An asparagine in a helix of diaminopimelate epimerase, from the Brucella/Ochrobactrum group, sat where both chains of an antibody Fv met the enzyme. Around it lay a methionine, a loop threonine, exposed backbone and a strand bearing an aspartate. Every structure and every verdict on binding here came from computation, not measurement.

Target sequence: MAVTLLHGTGNLICDGVDVGGVEFSIASPEDGPDVTRRGKVWGNKAAVAAAMNATKTELAVPESGGLLLLDIQEQDRDGGALFTVLQPATV

Starting Fv: VH: QVQLVQSGAEVKKPGASVKVSCKASGYRSTRLNLHWVRQAPGQRLEWMGWIHLESGETRYSQKFQDRVTITRDTSTTTAYMELSSLRSEDTAVYYCALARAQRKGINLNIWGQGTMVTVSS VL: DIVMTQSPDSLAVSLGERATINCKSSQSLFDSDKDKNYVAWYQQKPGQPPNLLIYWGSIRQSGVPDRFSGSGSGTDFTLTISSLQAEDVAVYYCHQTYDEPLTFGGGTKVEIK

This is the structural model for those sequences.
Amino acid sequence: MAVTLLHGTGNLICDGVDVGGVEFSIASPEDGPDVTRRGKVWGNKAAVAAAMNATKTELAVPESGGLLLLDIQEQDRDGGALFTVLQPATV
Amino acid sequence: QVQLVQSGAEVKKPGASVKVSCKASGYRSTRLNLHWVRQAPGQRLEWMGWIHLESGETRYSQKFQDRVTITRDTSTTTAYMELSSLRSEDTAVYYCALARAQRKGINLNIWGQGTMVTVSS
Amino acid sequence: DIVMTQSPDSLAVSLGERATINCKSSQSLFDSDKDKNYVAWYQQKPGQPPNLLIYWGSIRQSGVPDRFSGSGSGTDFTLTISSLQAEDVAVYYCHQTYDEPLTFGGGTKVEIK
């Protein structure tokens, strides 16, 4: 199963508020049936805590200039937040 | 932005039932609970229960267990709270609120505008 | 049921001065595994729903001004408004989410002196 890895730094937007910069990694399955992109954010404890509490969390990715809607799942042992990527939120 | 919009004020007689709606918009997460909290005039806030919006699982305060039913309609993203066998002491503003689903440490991040329910003869 | 007791019932504070609100729970709200206190603070203005200010004891909700802070641990918690502004006139509630039923304090009304 081939995946494309995207990693770097971005900003978390929690309930419409920029809560700061984080490191991120996203694994995207290559061509085929639509499969869920999965990832992690870490490196900024306050931003990660806000994501673990928010009702809506987005990741601003500088390379694409867009926002990814995140479904924040659990926090790992290193204090990072694991997530899946959702469809963009309806306006 | 996530928003909660509730149905309008209700006037009911003792013994009747009331069903308050709460329409949620602007969210797509599968990890949200919608809570119902009421406030009688001049009194503190009182938690009534919650529904997990994705699964439909519910939890009720023991005080209301026999009289409250919380439901949702996923196609309209609307939750409902029905309170039966109304008494005058059920006169209150009823709020819905969203929180991330958690076993402990729940925080009510987004609130509806409230629905006044008046129970009088 | 966990009882949440607030003090004082009301408080008059001059603009720019510090307001201090206390909340005591009938049992510890501290989760040693998660290193969190399961208490939140809400602001409610007349005719409006409550608004989340502080969660997990000390963490400021996104968008809440720096003048609001929460402190304390275990059974004793404090909400502090470091420099009261006119828009801070409201009733403030503490709220525990350690165990169901999720109970609120009785409220503290803050007014301008």

Heavy and light chain residues carry the prefixes H: and L:, and target residues carry none. Numbering runs sequentially along each chain and follows no antibody scheme.

That asparagine was N53. In the starting model, H:N107 hydrogen bonded to it, while H:R100 and L:Y55 rested against it. Along the strand, H:S29 and H:T30 hydrogen bonded to D71, and H:R31 formed a salt bridge with it. H:L32 and H:N109 lay against T55, L:W56 against M52, and L:S62 against V17. Each trial made one change to the best design so far, called the parent, and was judged against it.

Trial 1 made the change H:R100F in CDR-H3, and predicted binding became far weaker. The arginine had hydrogen bonded to the backbone of M52, I72 and Q73 while lying against N53 and I72. With phenylalanine, the Fv could not be placed reliably on the target. A phenyl ring has no hydrogen bond donors, so the change probably removed an anchor that joined the Fv to both helix and strand.

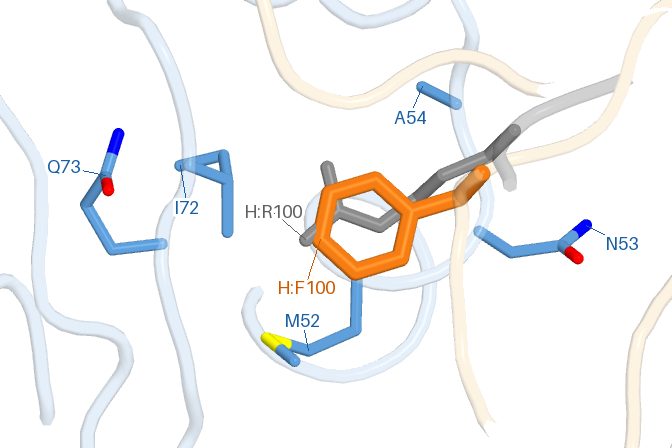
H:R100F near M52, N53, A54, I72 and Q73, with the old side chain gray, the new one orange and target residues blue. Throughout, dashed lines are the polar contacts of just the one model drawn; the text goes by what most predictions agree on, which may be fewer bonds.

Trial 2 tested H:R31I in CDR-H1, which also left predicted binding much weaker. The parent's arginine paired with the carboxylate of D71 and leaned on Q73, whereas the variant gave no trustworthy model of the complex. Isoleucine is short, branched and uncharged, and likely had little to offer this polar patch. The parent was kept.

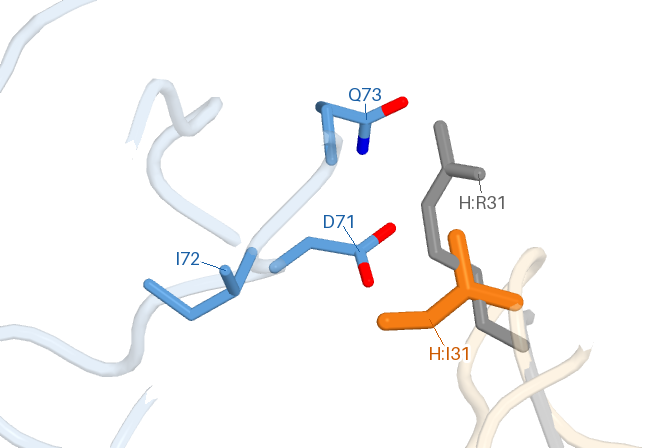
H:R31I beside target residues D71, I72 and Q73.

In trial 3, the framework change L:Y55F gave stronger predicted binding. Both rings rested against N53, so that contact did not need the hydroxyl. Elsewhere, H:S29 and H:T30 lost their hydrogen bonds to D71. Removing a hydroxyl can help when it would otherwise be buried without a partner, but the contacts themselves did not explain the gain. L:Y55F was carried forward.

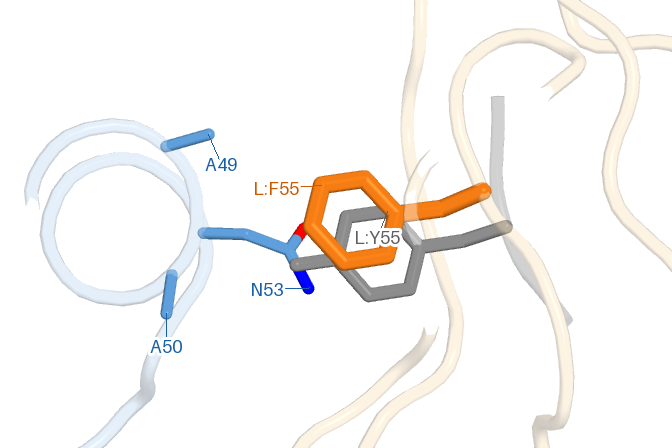
L:Y55F with A49, A50 and N53 of the target helix.

Trial 4, H:R103S in CDR-H3, left predicted binding about the same. Neither the arginine nor the serine held a lasting contact with the target, which suggested that the long, charged side chain contributed little here, despite belonging to the same loop as H:R100. The change was not kept.

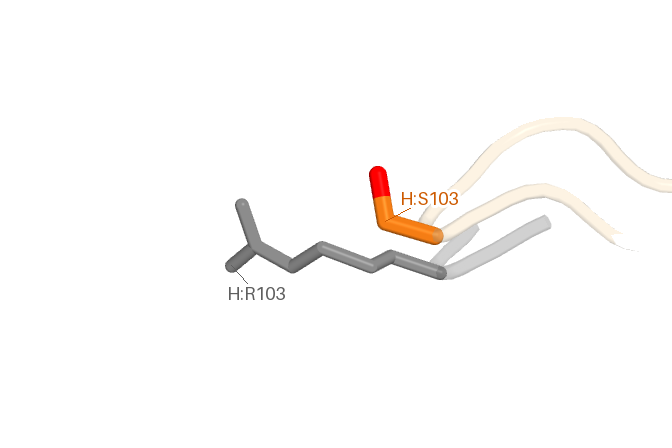
H:R103S, with no target residue near enough to draw.

Trial 5 introduced H:I106S, also in CDR-H3, and predicted binding grew stronger. Neither side chain engaged the target steadily, but the surrounding interface shifted. H:N109 gained a hydrogen bond to N53, L:W56 came to rest on N53, and L:F55 reached A49, while H:N107 stopped packing against N53. A small polar residue may have let the loop and the light chain settle differently around the helix. This design became the parent.

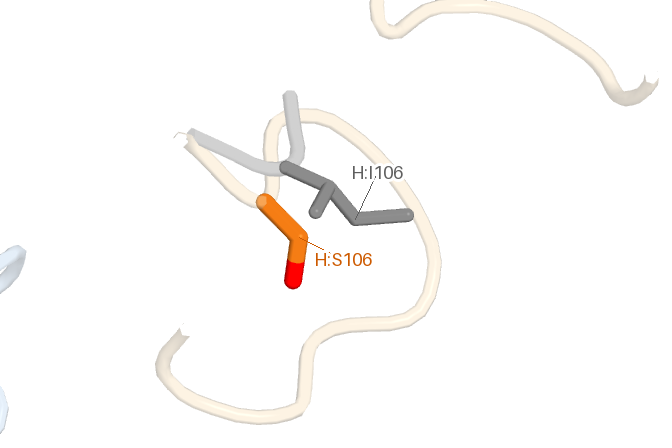
H:I106S, shown without target residues because none lay close by.

With H:N109R in trial 6, predicted binding was far weaker. This CDR-H3 asparagine had hydrogen bonded to both the side chain and the backbone of N53 and lain against T55. Arginine gave up those contacts and formed a salt bridge with D15. L:W56 also lost N53, although H:R100 added packing on M52 and A54. The new charge pair apparently could not replace a short amide fitted closely to N53, and the asparagine stayed.

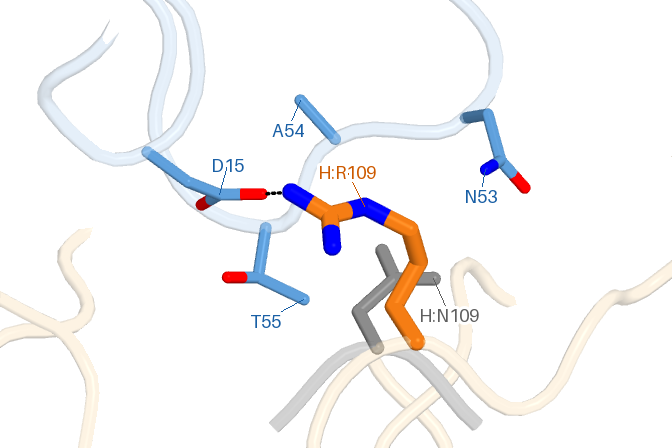
H:N109R among D15, N53, A54 and T55.

Trial 7 put H:G26Q into CDR-H1 and yielded stronger predicted binding. The glycine had only grazed K56, and the glutamine found no regular partner. The new contacts arose elsewhere: H:Q1 met D15, and H:L98 and H:I110 closed against T55. Replacing glycine restricts backbone freedom, so the benefit may have come through the shape of the loop. H:G26Q joined the parent.

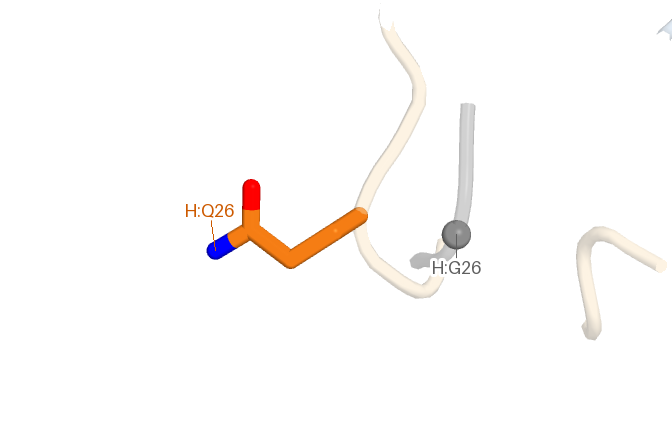
H:G26Q, with no target residue within drawing range.

Trial 8 tried H:R31Y, and predicted binding came out weaker. In this parent, the arginine made its salt bridge with D71 and also hydrogen bonded to the backbone of I72. Tyrosine lost both, instead lying across D71 and Q73 and hydrogen bonding to Q73. H:S29 and H:T30 regained hydrogen bonds to D71, but H:N109 lost a hydrogen bond to N53 and its packing on T55, and L:W56 slipped off N53. Tyrosine's polar tip may explain why it cost less than isoleucine had, though neither supplied a positive charge. The change was dropped.

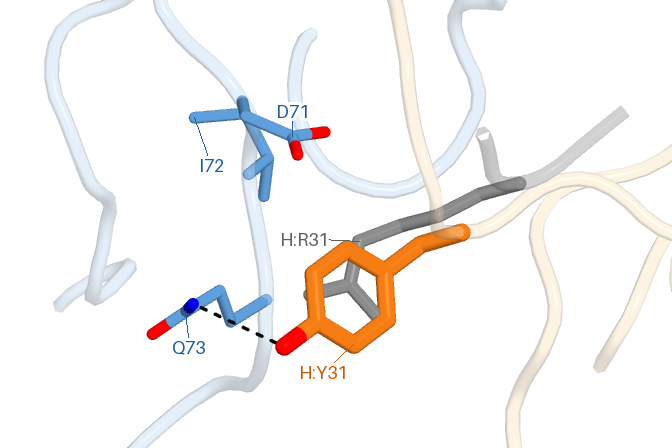
H:R31Y next to D71, I72 and Q73.

Trial 9 repeated H:R103S on the newer parent, and predicted binding was essentially unchanged. Again neither residue had a stable partner on the target. H:R28 lost a contact with L86 at no evident cost, hinting that this contact mattered little. The parent remained as it was.

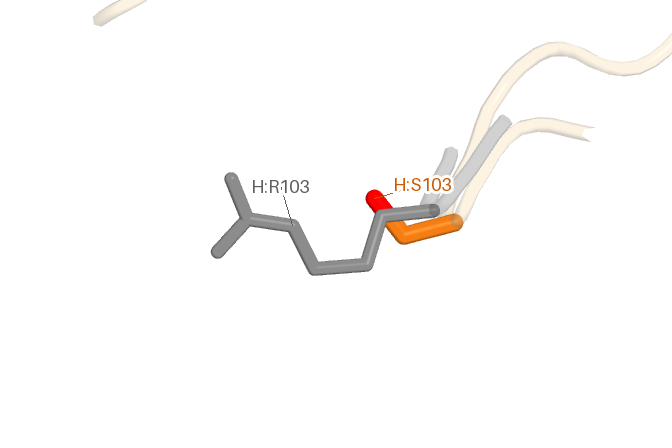
H:R103S, with the target too distant to appear.

In trial 10, H:L32S in CDR-H1 made predicted binding weaker. Leucine had sat against T55, which serine scarcely reached. H:I110 also came away from T55, H:Q1 from D15 and H:R28 from L86. Threonine's methyl group suits a nonpolar neighbor, and the smaller, polar serine probably left it poorly covered. Leucine was retained.

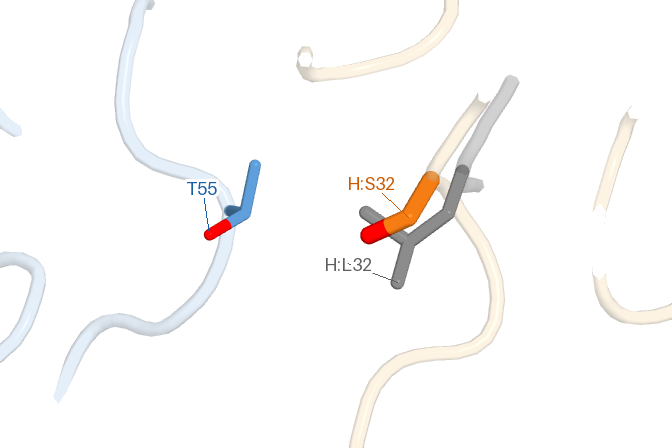
H:L32S alongside target residue T55.

Trial 11 brought H:A99W into CDR-H3, with much weaker predicted binding as the result. The alanine had only brushed T55, and with tryptophan no dependable arrangement of the complex emerged. A light contact need not mean that there is room to fill, and the large indole may have crowded T55 or the Fv's own loops. The change was discarded.

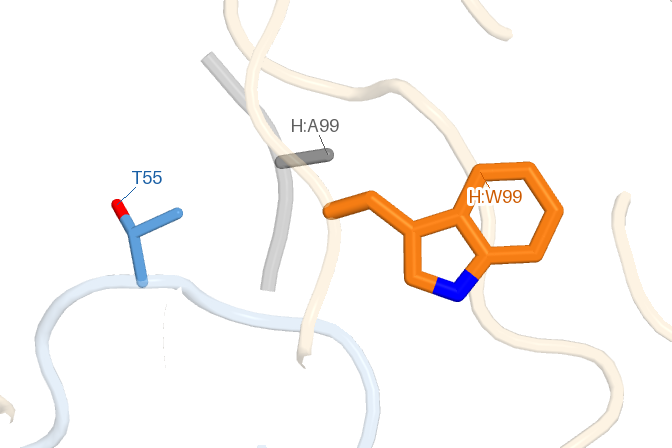
H:A99W and the nearby T55.

Trial 12 tested H:L32F, and predicted binding was far weaker than the parent's. Phenylalanine kept leucine's contact with T55 and added A54, and L:K36 gained a hydrogen bond to Q75. However, H:R100 lost its hydrogen bond to the M52 backbone, and H:R28 left L69 and L86. The rigid ring may have pushed the heavy chain out of position. Together with the serine result, this suggested a space suited to a medium-sized aliphatic side chain, and leucine stayed.

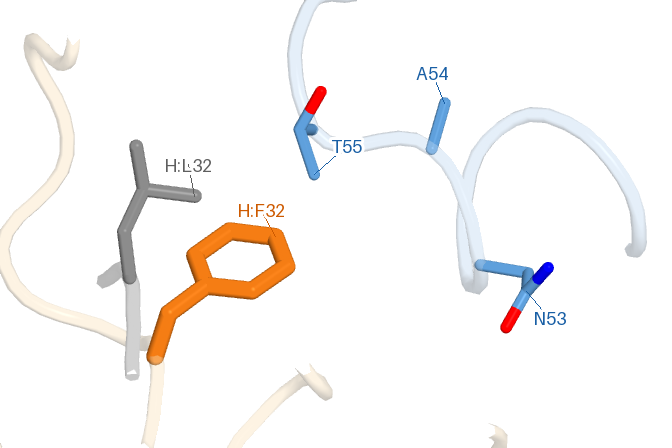
H:L32F near N53, A54 and T55.

Trial 13 made the change L:Q61Y in CDR-L2, and predicted binding became stronger. The glutamine had hydrogen bonded to N53, whereas tyrosine lay against D15 and hydrogen bonded to it. H:N109 also gained a hydrogen bond to D15, while H:I110 lost touch with T55. Tyrosine offers both a broad surface and a donor for a carboxylate, which plausibly extended the interface while other residues continued to hold N53. The change was carried forward.

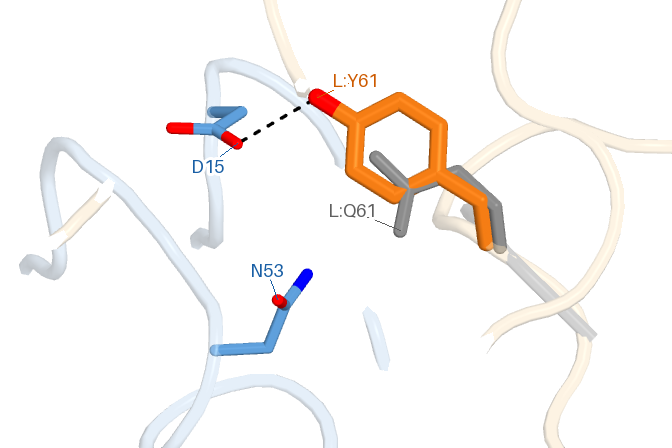
L:Q61Y with target residues D15 and N53.

In trial 14, H:A99R led to far weaker predicted binding. Where alanine had just reached T55, arginine made no persistent contact. H:R103 now engaged M52 and the backbone of I72, but H:R31 lost its packing on D71 and its hydrogen bond to that same backbone, and H:Q1 left D15. Since tryptophan and arginine differ in chemistry yet both did badly, bulk was the likely problem. Alanine was kept.

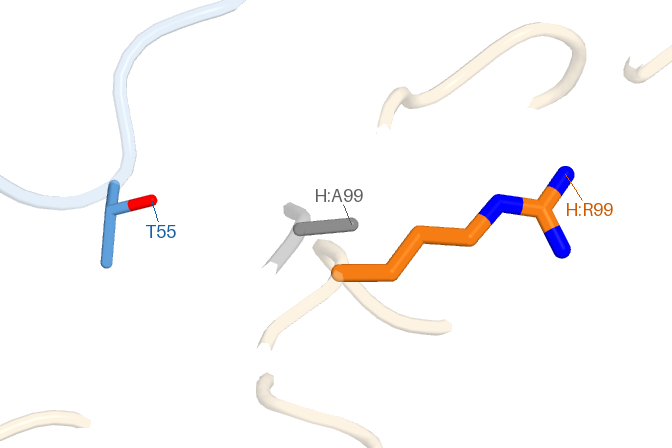
H:A99R in the vicinity of T55.

Trial 15 applied H:R31Y to the updated parent, and predicted binding was again weaker. Tyrosine preserved the packing on D71 and Q73, but exchanged the salt bridge and the I72 backbone bond for a hydrogen bond to Q73. H:S29 and H:T30 once more bonded to D71. This time nothing was lost around N53, which pointed more directly to arginine's own interactions as the missing part. The change was rejected.

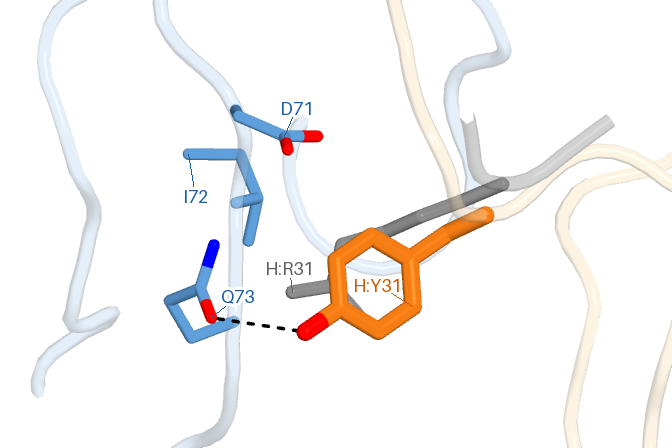
H:R31Y against the strand residues D71, I72 and Q73.

The best design overall was the one from trial 13, combining L:Y55F, H:I106S, H:G26Q and L:Q61Y. Its predicted binding was far stronger than that of the starting Fv, and its interface was modelled with confidence.

Final Fv: VH: QVQLVQSGAEVKKPGASVKVSCKASQYRSTRLNLHWVRQAPGQRLEWMGWIHLESGETRYSQKFQDRVTITRDTSTTTAYMELSSLRSEDTAVYYCALARAQRKGSNLNIWGQGTMVTVSS VL: DIVMTQSPDSLAVSLGERATINCKSSQSLFDSDKDKNYVAWYQQKPGQPPNLLIFWGSIRYSGVPDRFSGSGSGTDFTLTISSLQAEDVAVYYCHQTYDEPLTFGGGTKVEIK

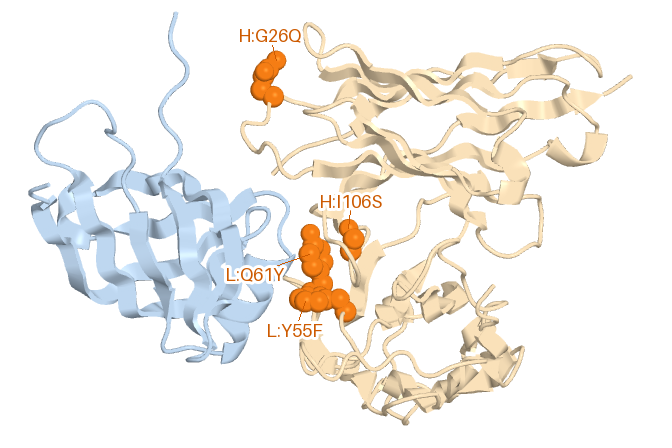
The whole final complex, with the target pale blue, the Fv pale orange and the side chains that differ from the start as orange spheres.

Against this target, the predictions favored arginine at H:100, reaching the backbone of M52, I72 and Q73, and arginine at H:31, pairing with D71. Around N53, the preferred design had the short amides H:N107 and H:N109 for hydrogen bonding and the rings of L:F55 and L:W56 for packing. Near T55, the predictions favored a medium-sized aliphatic residue at H:32 and a small one at H:99. D15 was best approached with tyrosine at L:61, which left H:N109 bonded to N53. Serine at H:106 and glutamine at H:26 seemed to help indirectly, while H:103 accepted arginine or serine alike. The predictions argued against replacing either anchoring arginine with a hydrophobic or aromatic residue, shrinking or enlarging H:L32, adding bulk at H:99, or trading the hold of H:N109 on N53 for a salt bridge.